# Reading a minibinder interface, edit by edit

The target, Rhythmically expressed gene 2 protein from Polyphaga: MNLSAIRLVTFDVTGTLLKLRSAPGQQYGEIGAMYGVVADNNLLNKNFKNQFKRMVKEEPNFGLKSGLGWESWWKTVIRETFKASKFQLKDEKLDRIADHLLEMYKTSACWQHAYGVPGILSYIRNKKIPMGVISNFDPRLEAILINTKLKHYFEFLLTSYENGFEKPDKRIFDLALEKSNLTNLKPEECLHIGDKPHLDYAAAKNAGWNAFVINDGDFKSFKEKYPELNQEHYFSSAYQLHITFLRNSGDKLSTAEQDLN

The starting design, an 82-residue minibinder: SMSYKEAVDRSRKFLRDYNVKRGMSEEQADRLFRISLSYSKSGAAKFFRNIAENIKENGELKEEDEELLDLLIKMIESGESD

The two are predicted to dock like this:
């Protein structure tokens, strides 16, 4: 419940450190309009979800193993999303829209901090505990963390694409031990924080790590689906987790930490 | 010769007018222009090439506006945006 025995903290990104400012269908619709494509954003969002699910299944880890590559992977998601929304668009126009979206998703125009994130990261750093990132993500992650002003908190970033393993594979957690450069680091001295019970909590626990969940969803609903989820490891926000760390250590929330949020 | 700031301002006005004619608000058009300039140098240059090609395919890109966008692209690639 506190950091006293922890020598490494890692975070997931999407849904944990960062949230999208708008749903993909909204963002796709906005960019499509620049190229003369008038679309139903709700339909685009539904079709995005379907195409994303399909591509995750058919071409795991952004097409790494097949050699498709993450750029072509995402361009396929984008093109098929517009095609499934019944647009007869020339391939050239679809490619221009896809090029634009690939660049835009590297910027803070698409991403915002999840509630309480800068404050808790500053707190953990002030405790002298090194931090890292473990994320099922393409190589744009470093640029995203730089552009959202979070990169400087982390000693390492492990993306699934660049490292060949994705959560829930234990090997990505084993690699984090190596990348930490900490002498005699043991799994039970590590804490992984993410928003997904399967990919973050269960996966980290299966690797022998400690794990917390940050998710504003309904705990009872998660507990029914994931019975091993401990309520004491579940927090509605990074702010709530930060306050819990302060309470358990006797520390007080500093004005600097609160102002970061 | 035209400064980087002047090339940006003229390109913004051109693209705003073009997008507003197609139903986009001025605020949305200017926001998307600003975001597009914030990409990497190669990303911003690619965006302006792609949008110029799209407008030209519609028969709606005058030579002077094409020259303006080409100039902005070259300035971005040369690092004058720094």
């Amino acid at each position: 419940m506190n950091l006293s025995a922890i020598r490494l903290v890692t975070f997931d990104v999407t849904g944990t450190l960062l949230k999208l400012r708008s749903a993909p269908g909204q963002q796709y619709g906005e960019i499509g309009a620049m190229y003369g494509v008038v679309a139903d954003n709700n339909l685009l969002n539904k079709n995005f979800k379907n195409q994303f699910k399909r591509m995750v299944k058919e071409e795991p880890n952004f097409g790494l193993k097949s050699g498709l590559g993450w750029e072509s992977w995402w361009k396929t998601v984008i093109r098929e999303t517009f095609k499934a929304s019944k647009f007869q668009l020339k391939d050239e126009k679809l490619d221009r829209i896809a090029d634009h979206l690939l660049e835009m998703y590297k910027t803070s125009a698409c991403w915002q901090h999840a509630y309480g994130v800068p404050g808790i990261l500053s707190y953990i750093r002030n405790k002298k505990i090194p931090m890292g990132v473990i994320s099922n993500f393409d190589p744009r992650l470093e640029a995203i963390l730089i552009n959202t002003k979070l990169k400087h908190y982390f000693e390492f970033l492990l993306t699934s694409y660049e490292n060949g393993f994705e959560k829930p594979d234990k090997r990505i957690f084993d690699l984090a031990l190596e990348k930490s450069n900490l002498t005699n680091l043991k799994p039970e001295e590590c804490l992984h924080i993410g928003d997904k019970p399967h990919l973050d909590y269960a996966a980290a626990k299966n690797a022998g790590w400690n794990a917390f969940v940050i998710n504003d969803g309904d705990f009872k609903s998660f507990k029914e689906k994931y019975p091993e989820l401990n309520q004491e490891h579940y927090f509605s926000s990074a702010y709530q987790l930060h306050i819990t760390f302060l309470r358990n250590s006797g520390d007080k929330l500093s004005t600097a930490e609160q102002d970061l949020n | 010769s035209m400064s980087y700031k002047e090339a940006v301002d003229r390109s913004r006005k051109f693209l705003r007018d073009y997008n507003v004619k197609r139903g986009m608000s001025e605020e949305q058009a200017d926001r998307l222009f600003r975001i597009s300039l914030s990409y990497s140098k190669s990303g911003a240059a690619k965006f302006f090439r792609n949008i110029a090609e799209n407008i030209k395919e519609n028969g709606e890109l005058k030579e002077e506006d094409e020259e303006l966008l080409d100039l902005l692209i070259k300035m971005i690639e040369s690092g004058e945006s720094d």

The site is mostly helical. One stretch of the target presents Glu30, Ala33, Met34 and Tyr35. Another presents Glu92, Arg96, Asp99, His100, Glu103 and Met104, followed by Thr107 and Ala109 in a loop. Greasy and charged side chains thus lie close together.

No affinity measurements stand behind what follows; structures and outcomes alike are computed predictions. Every edit is to the binder, and each variant is compared with the working design, the best so far.

## 1. Tyr39 to Leu and Asn54 to Thr

Is this variant predicted to be a stronger or weaker binder than the starting design?

Prediction: Neither, about on par.

From a binder loop, Tyr39 hydrogen-bonds to target His100 and packs against His100, Glu103, Met104 and Thr107. Leucine keeps only Glu103. On helix 3, Thr54 preserves the contact with target Tyr35 and adds a hydrogen bond to target Arg96, while binder Ser36 picks up His100. Gains may offset losses, but the edits cannot be separated. Neither is kept.

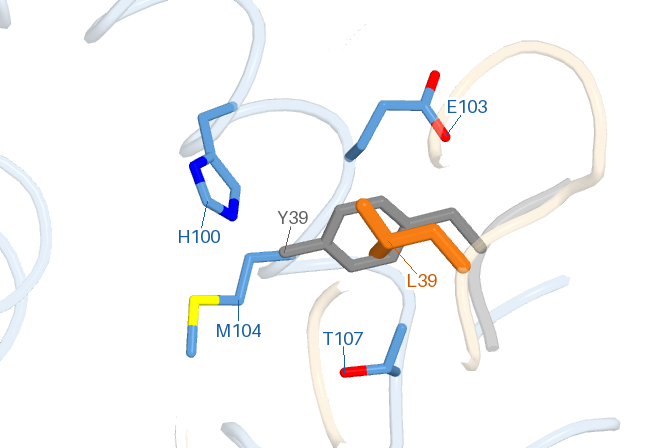
Tyr39 to Leu beside target His100, Glu103, Met104 and Thr107, with the old side chain gray, the new one orange and target residues blue. Only one of the repeated predictions is pictured each time, with dashes for its possible hydrogen bonds; the text follows the consensus of the predictions, so the two can differ.

## 2. Ala7 to Val

What does Ala7 to Val do to predicted affinity?

Prediction: Leaves it about the same.

Neither side chain at this helix 1 position makes steady contact with the target, so the extra bulk presumably has nothing to grip. Ala7 stays.

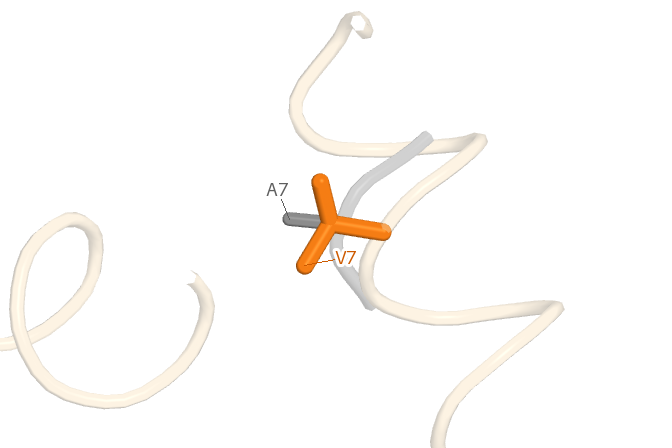
Ala7 to Val, with no target residue near enough to draw.

## 3. Tyr39 to Lys

Would Tyr39 to Lys help or hurt the modelled interaction?

Prediction: Hurt, badly.

The variant has no reliable bound arrangement, so its contacts cannot be read. Lysine might seem a match for target Glu103, but it replaces a broad ring lying against target His100 and Met104. Since leucine was tolerated in variant 1, charge is a likelier problem than loss of the ring alone. Tyr39 stays.

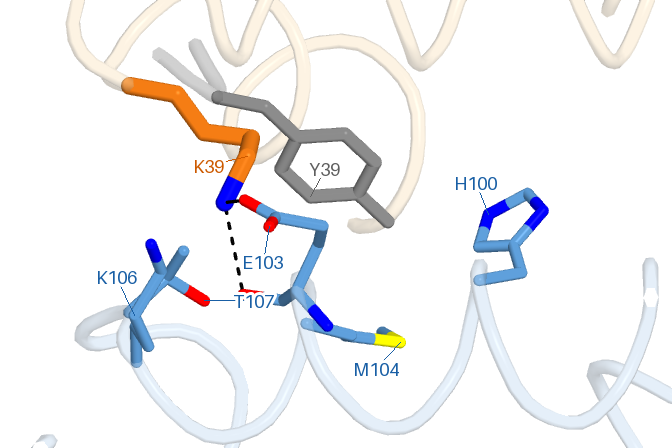
Tyr39 to Lys near target His100, Glu103, Met104, Lys106 and Thr107.

## 4. Gly43 to Asn

Is it true that Gly43 to Asn would leave predicted binding unaffected?

Prediction: Yes, essentially unaffected.

Gly43, on helix 3, only grazes target Glu103. Asparagine packs against it and donates a hydrogen bond. Elsewhere contacts both come and go, with binder Met24 and Phe47 losing target Met34, so the changes may cancel. The edit is not adopted here.

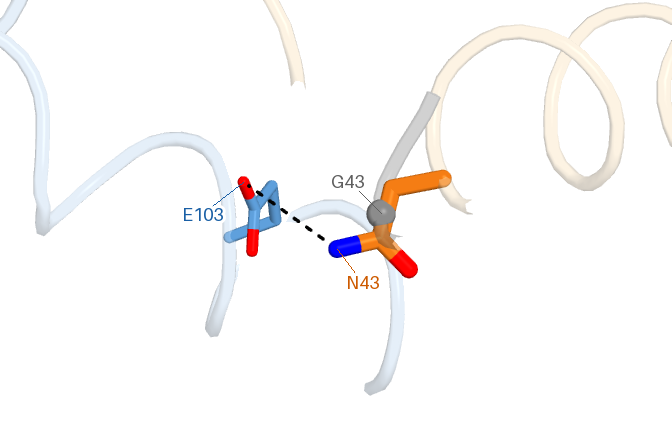
Gly43 to Asn beside target Glu103.

## 5. Phe47 to Asp

Would Phe47 to Asp make a stronger or weaker predicted candidate?

Prediction: Far weaker, it seems.

Phe47 reaches from helix 3 to target Met34 and His100. With aspartate, no dependable complex emerges. A short, charged side chain probably cannot fill the ring's space, and it brings negative charge toward an already acidic target helix. Phe47 stays.

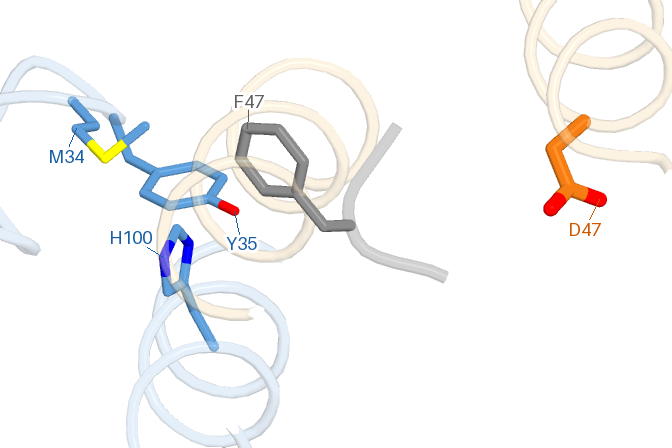
Phe47 to Asp, laid onto the earlier design's pose, with target Met34, Tyr35 and His100.

## 6. Ser40 to Ala

Is the Ser40 to Ala variant expected to bind more strongly or more weakly?

Prediction: Much more weakly.

Ser40 sits in the loop before helix 3 and makes only marginal contact with target Glu103, yet the alanine variant finds no convincing placement. That contact does not explain so large a drop. Perhaps the hydroxyl helps shape the binder's loop. Ser40 stays.

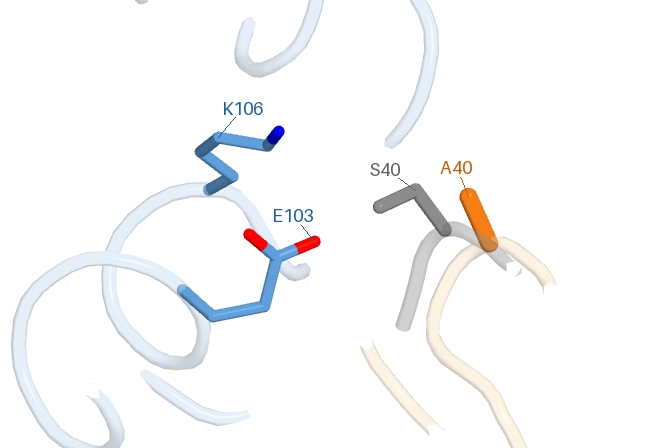
Ser40 to Ala near target Glu103 and Lys106.

## 7. Asn50 to Ser

What does Asn50 to Ser do to computed affinity?

Prediction: Leaves it largely alone.

Asn50, on helix 3, rests against target Arg96 and hydrogen-bonds to target Asp99. The shorter serine keeps only the Arg96 contact. That hydrogen bond also vanishes in variants 1, 2 and 4 without evident cost, suggesting it contributes little. The working design is unchanged.

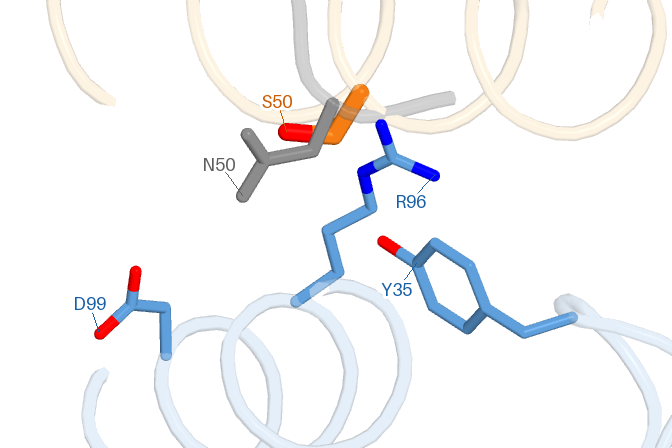
Asn50 to Ser with target Tyr35, Arg96 and Asp99.

## 8. Lys46 to Arg and Glu57 to Lys

Would this pair help or hurt the predicted interaction?

Prediction: Hurt, by a wide margin.

Both residues lie on helix 3. Lys46 packs against target Asp99, while Glu57 forms a salt bridge with target Arg96 and sits near the like-charged Glu92. The variant yields no trustworthy pose. Lys57 could repel Arg96, but the bulkier Arg46 might also be responsible. Both edits are dropped.

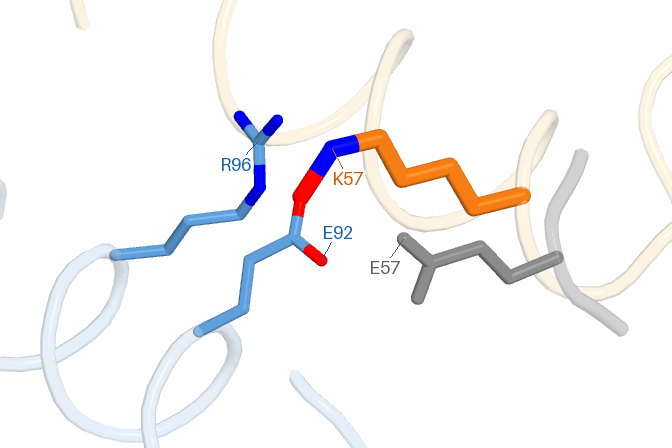
Glu57 to Lys near target Glu92 and Arg96.

## 9. Asn19 to Phe

Is it true that Asn19 to Phe would leave modelled binding unaffected?

Prediction: No, binding would rise.

Asn19, on helix 1, scarcely reaches target Met34, whereas phenylalanine packs against it. Aromatic rings pair well with methionine's greasy, sulfur-containing side chain, and with no other contacts changing, this is the likely source of the gain. Phe19 enters the working design.

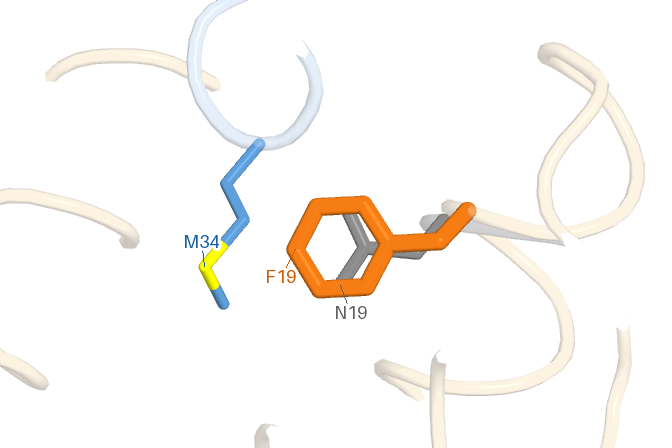
Asn19 to Phe beside target Met34.

## 10. Ser36 to Thr

Would Ser36 to Thr make a stronger or weaker predicted candidate?

Prediction: Stronger, it seems.

Ser36, on helix 2, brushes target His100. Threonine adds a methyl group and lightly touches target Met34 too. Binder Phe47 shifts from Met34 toward target Asp99 and Glu103, while binder Ser40 loses a hydrogen bond to Glu103. A snugger fit is plausible, though these faint contacts do not settle the cause. Thr36 is carried forward.

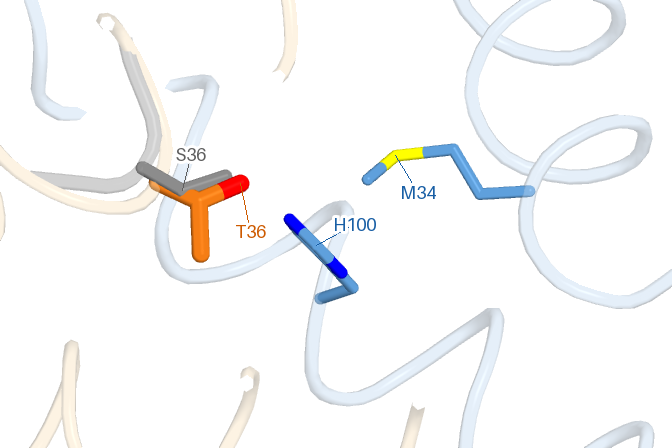
Ser36 to Thr near target Met34 and His100.

## 11. Arg31 to Met

Is the Arg31 to Met variant predicted to be a stronger or weaker binder?

Prediction: Far weaker.

Arg31, on helix 2, forms a salt bridge with target Glu30. Uncharged methionine hardly meets that residue, and binder Ile35 also loses its packing against target Met104. The charge pair may therefore help seat the whole helix. Arg31 stays.

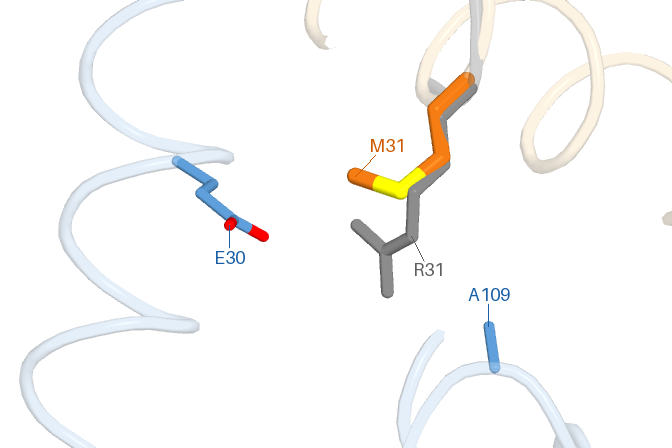
Arg31 to Met with target Glu30 and Ala109.

## 12. Tyr18 to Lys and Gly43 to Asn

What does this pair do to predicted affinity?

Prediction: Raises it.

Position 18, on helix 1, has no lasting target contact before or after. Asn43 again packs against target Glu103 and hydrogen-bonds to it. Meanwhile, binder Arg22 gains hydrogen bonds to the backbone of target Ala33 and Met34, and packs against target Gly36. Asn43 alone was neutral in an earlier background and Lys18 is untested alone, so neither can take the credit. Both join the working design.

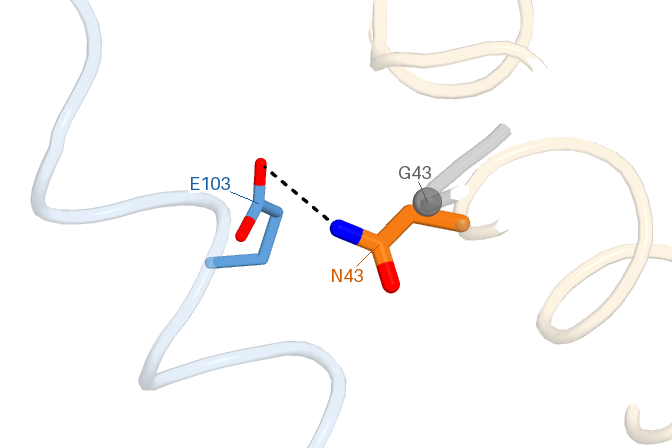
Gly43 to Asn, in the paired variant, beside target Glu103.

## 13. Tyr39 to Asp

Would Tyr39 to Asp help or hurt the computed interaction?

Prediction: Hurt, severely.

Aspartate gives up tyrosine's contacts with target His100, Met104 and Thr107, and only skims the like-charged Glu103. A new hydrogen bond from binder Thr36 to His100 does not make up for this. Alongside the leucine and lysine variants, the result suggests that this position needs an uncharged side chain with some bulk. Tyr39 stays.

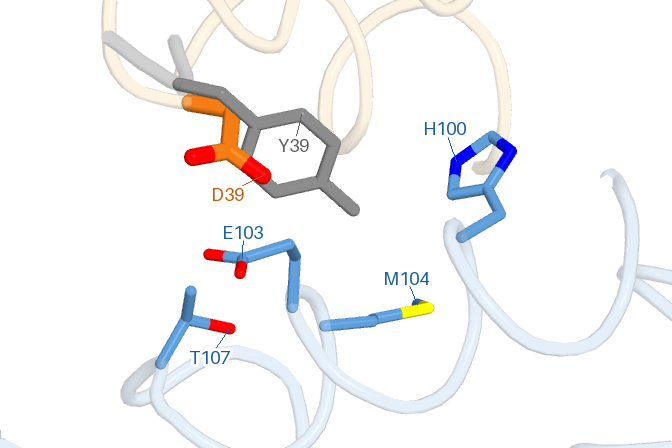
Tyr39 to Asp near target His100, Glu103, Met104 and Thr107.

## 14. Met24 to Phe

Is it true that Met24 to Phe would leave expected binding unaffected?

Prediction: No, binding would drop.

Met24, in the loop after helix 1, packs against target Ala33 and Met34. Phenylalanine keeps both and adds target Glu30, but binder Thr36 loses target His100. The rigid ring may fit less comfortably than flexible methionine, despite touching more of the target. Met24 stays.

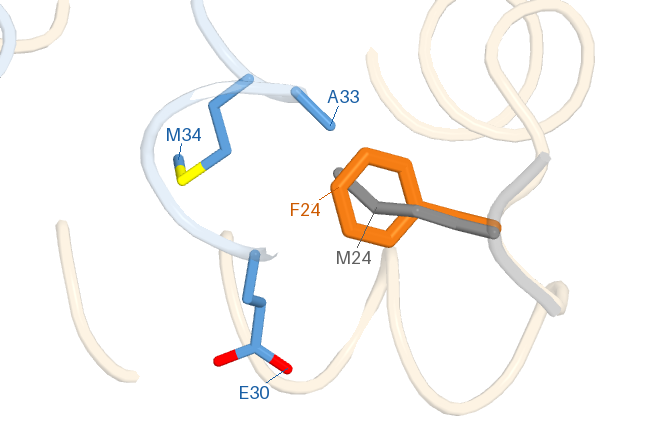
Met24 to Phe with target Glu30, Ala33 and Met34.

## 15. Lys46 to Glu

Would Lys46 to Glu make a stronger or weaker predicted candidate?

Prediction: Neither; it seems equivalent.

In the working design, Lys46 forms a salt bridge with target Asp99, and glutamate puts like charges together instead. Binder Glu57 also loses its salt bridge with target Arg96, while binder Asn50 gains a hydrogen bond there. The contacts do not explain this tolerance well, though salt bridges open to water often contribute little. Lys46 stays.

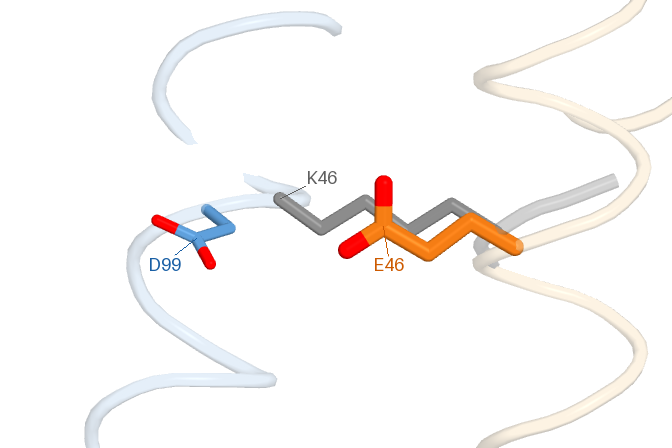
Lys46 to Glu beside target Asp99.

## What this target wants from a binder

The best design overall is variant 12: SMSYKEAVDRSRKFLRDKFVKRGMSEEQADRLFRITLSYSKSNAAKFFRNIAENIKENGELKEEDEELLDLLIKMIESGESD

It carries Tyr18 to Lys, Asn19 to Phe, Ser36 to Thr and Gly43 to Asn. It is predicted to bind far better than the starting design, and its interface is modelled with confidence.

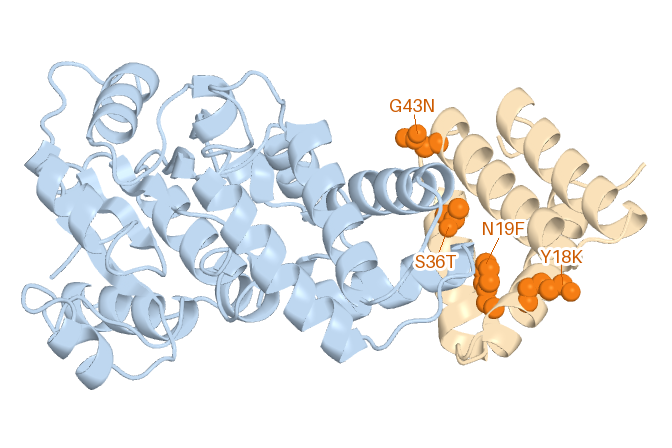
The whole final complex, with the target pale blue, the binder pale orange and side chains that differ from the start as orange spheres.

The predictions favor hydrophobic cover for target Met34, supplied by binder Phe19, flexible Met24 and Leu32. Around target His100, they favor large uncharged side chains at binder positions 39 and 47, here tyrosine and phenylalanine, with threonine at 36. They also favor positively charged Arg31 opposite target Glu30, and serine over alanine at binder position 40.

Binder Ile35 against target Met104, and Ile51 and Asn54 against target Tyr35, extend the interface, though none is tested alone. Binder Lys18 and Asn43 are favored as a pair, while positions 7, 46 and 50 appear more forgiving.

The predictions argue against either charge at binder position 39, aspartate at 47, phenylalanine at 24, removing the charge at 31, and combining Arg46 with Lys57.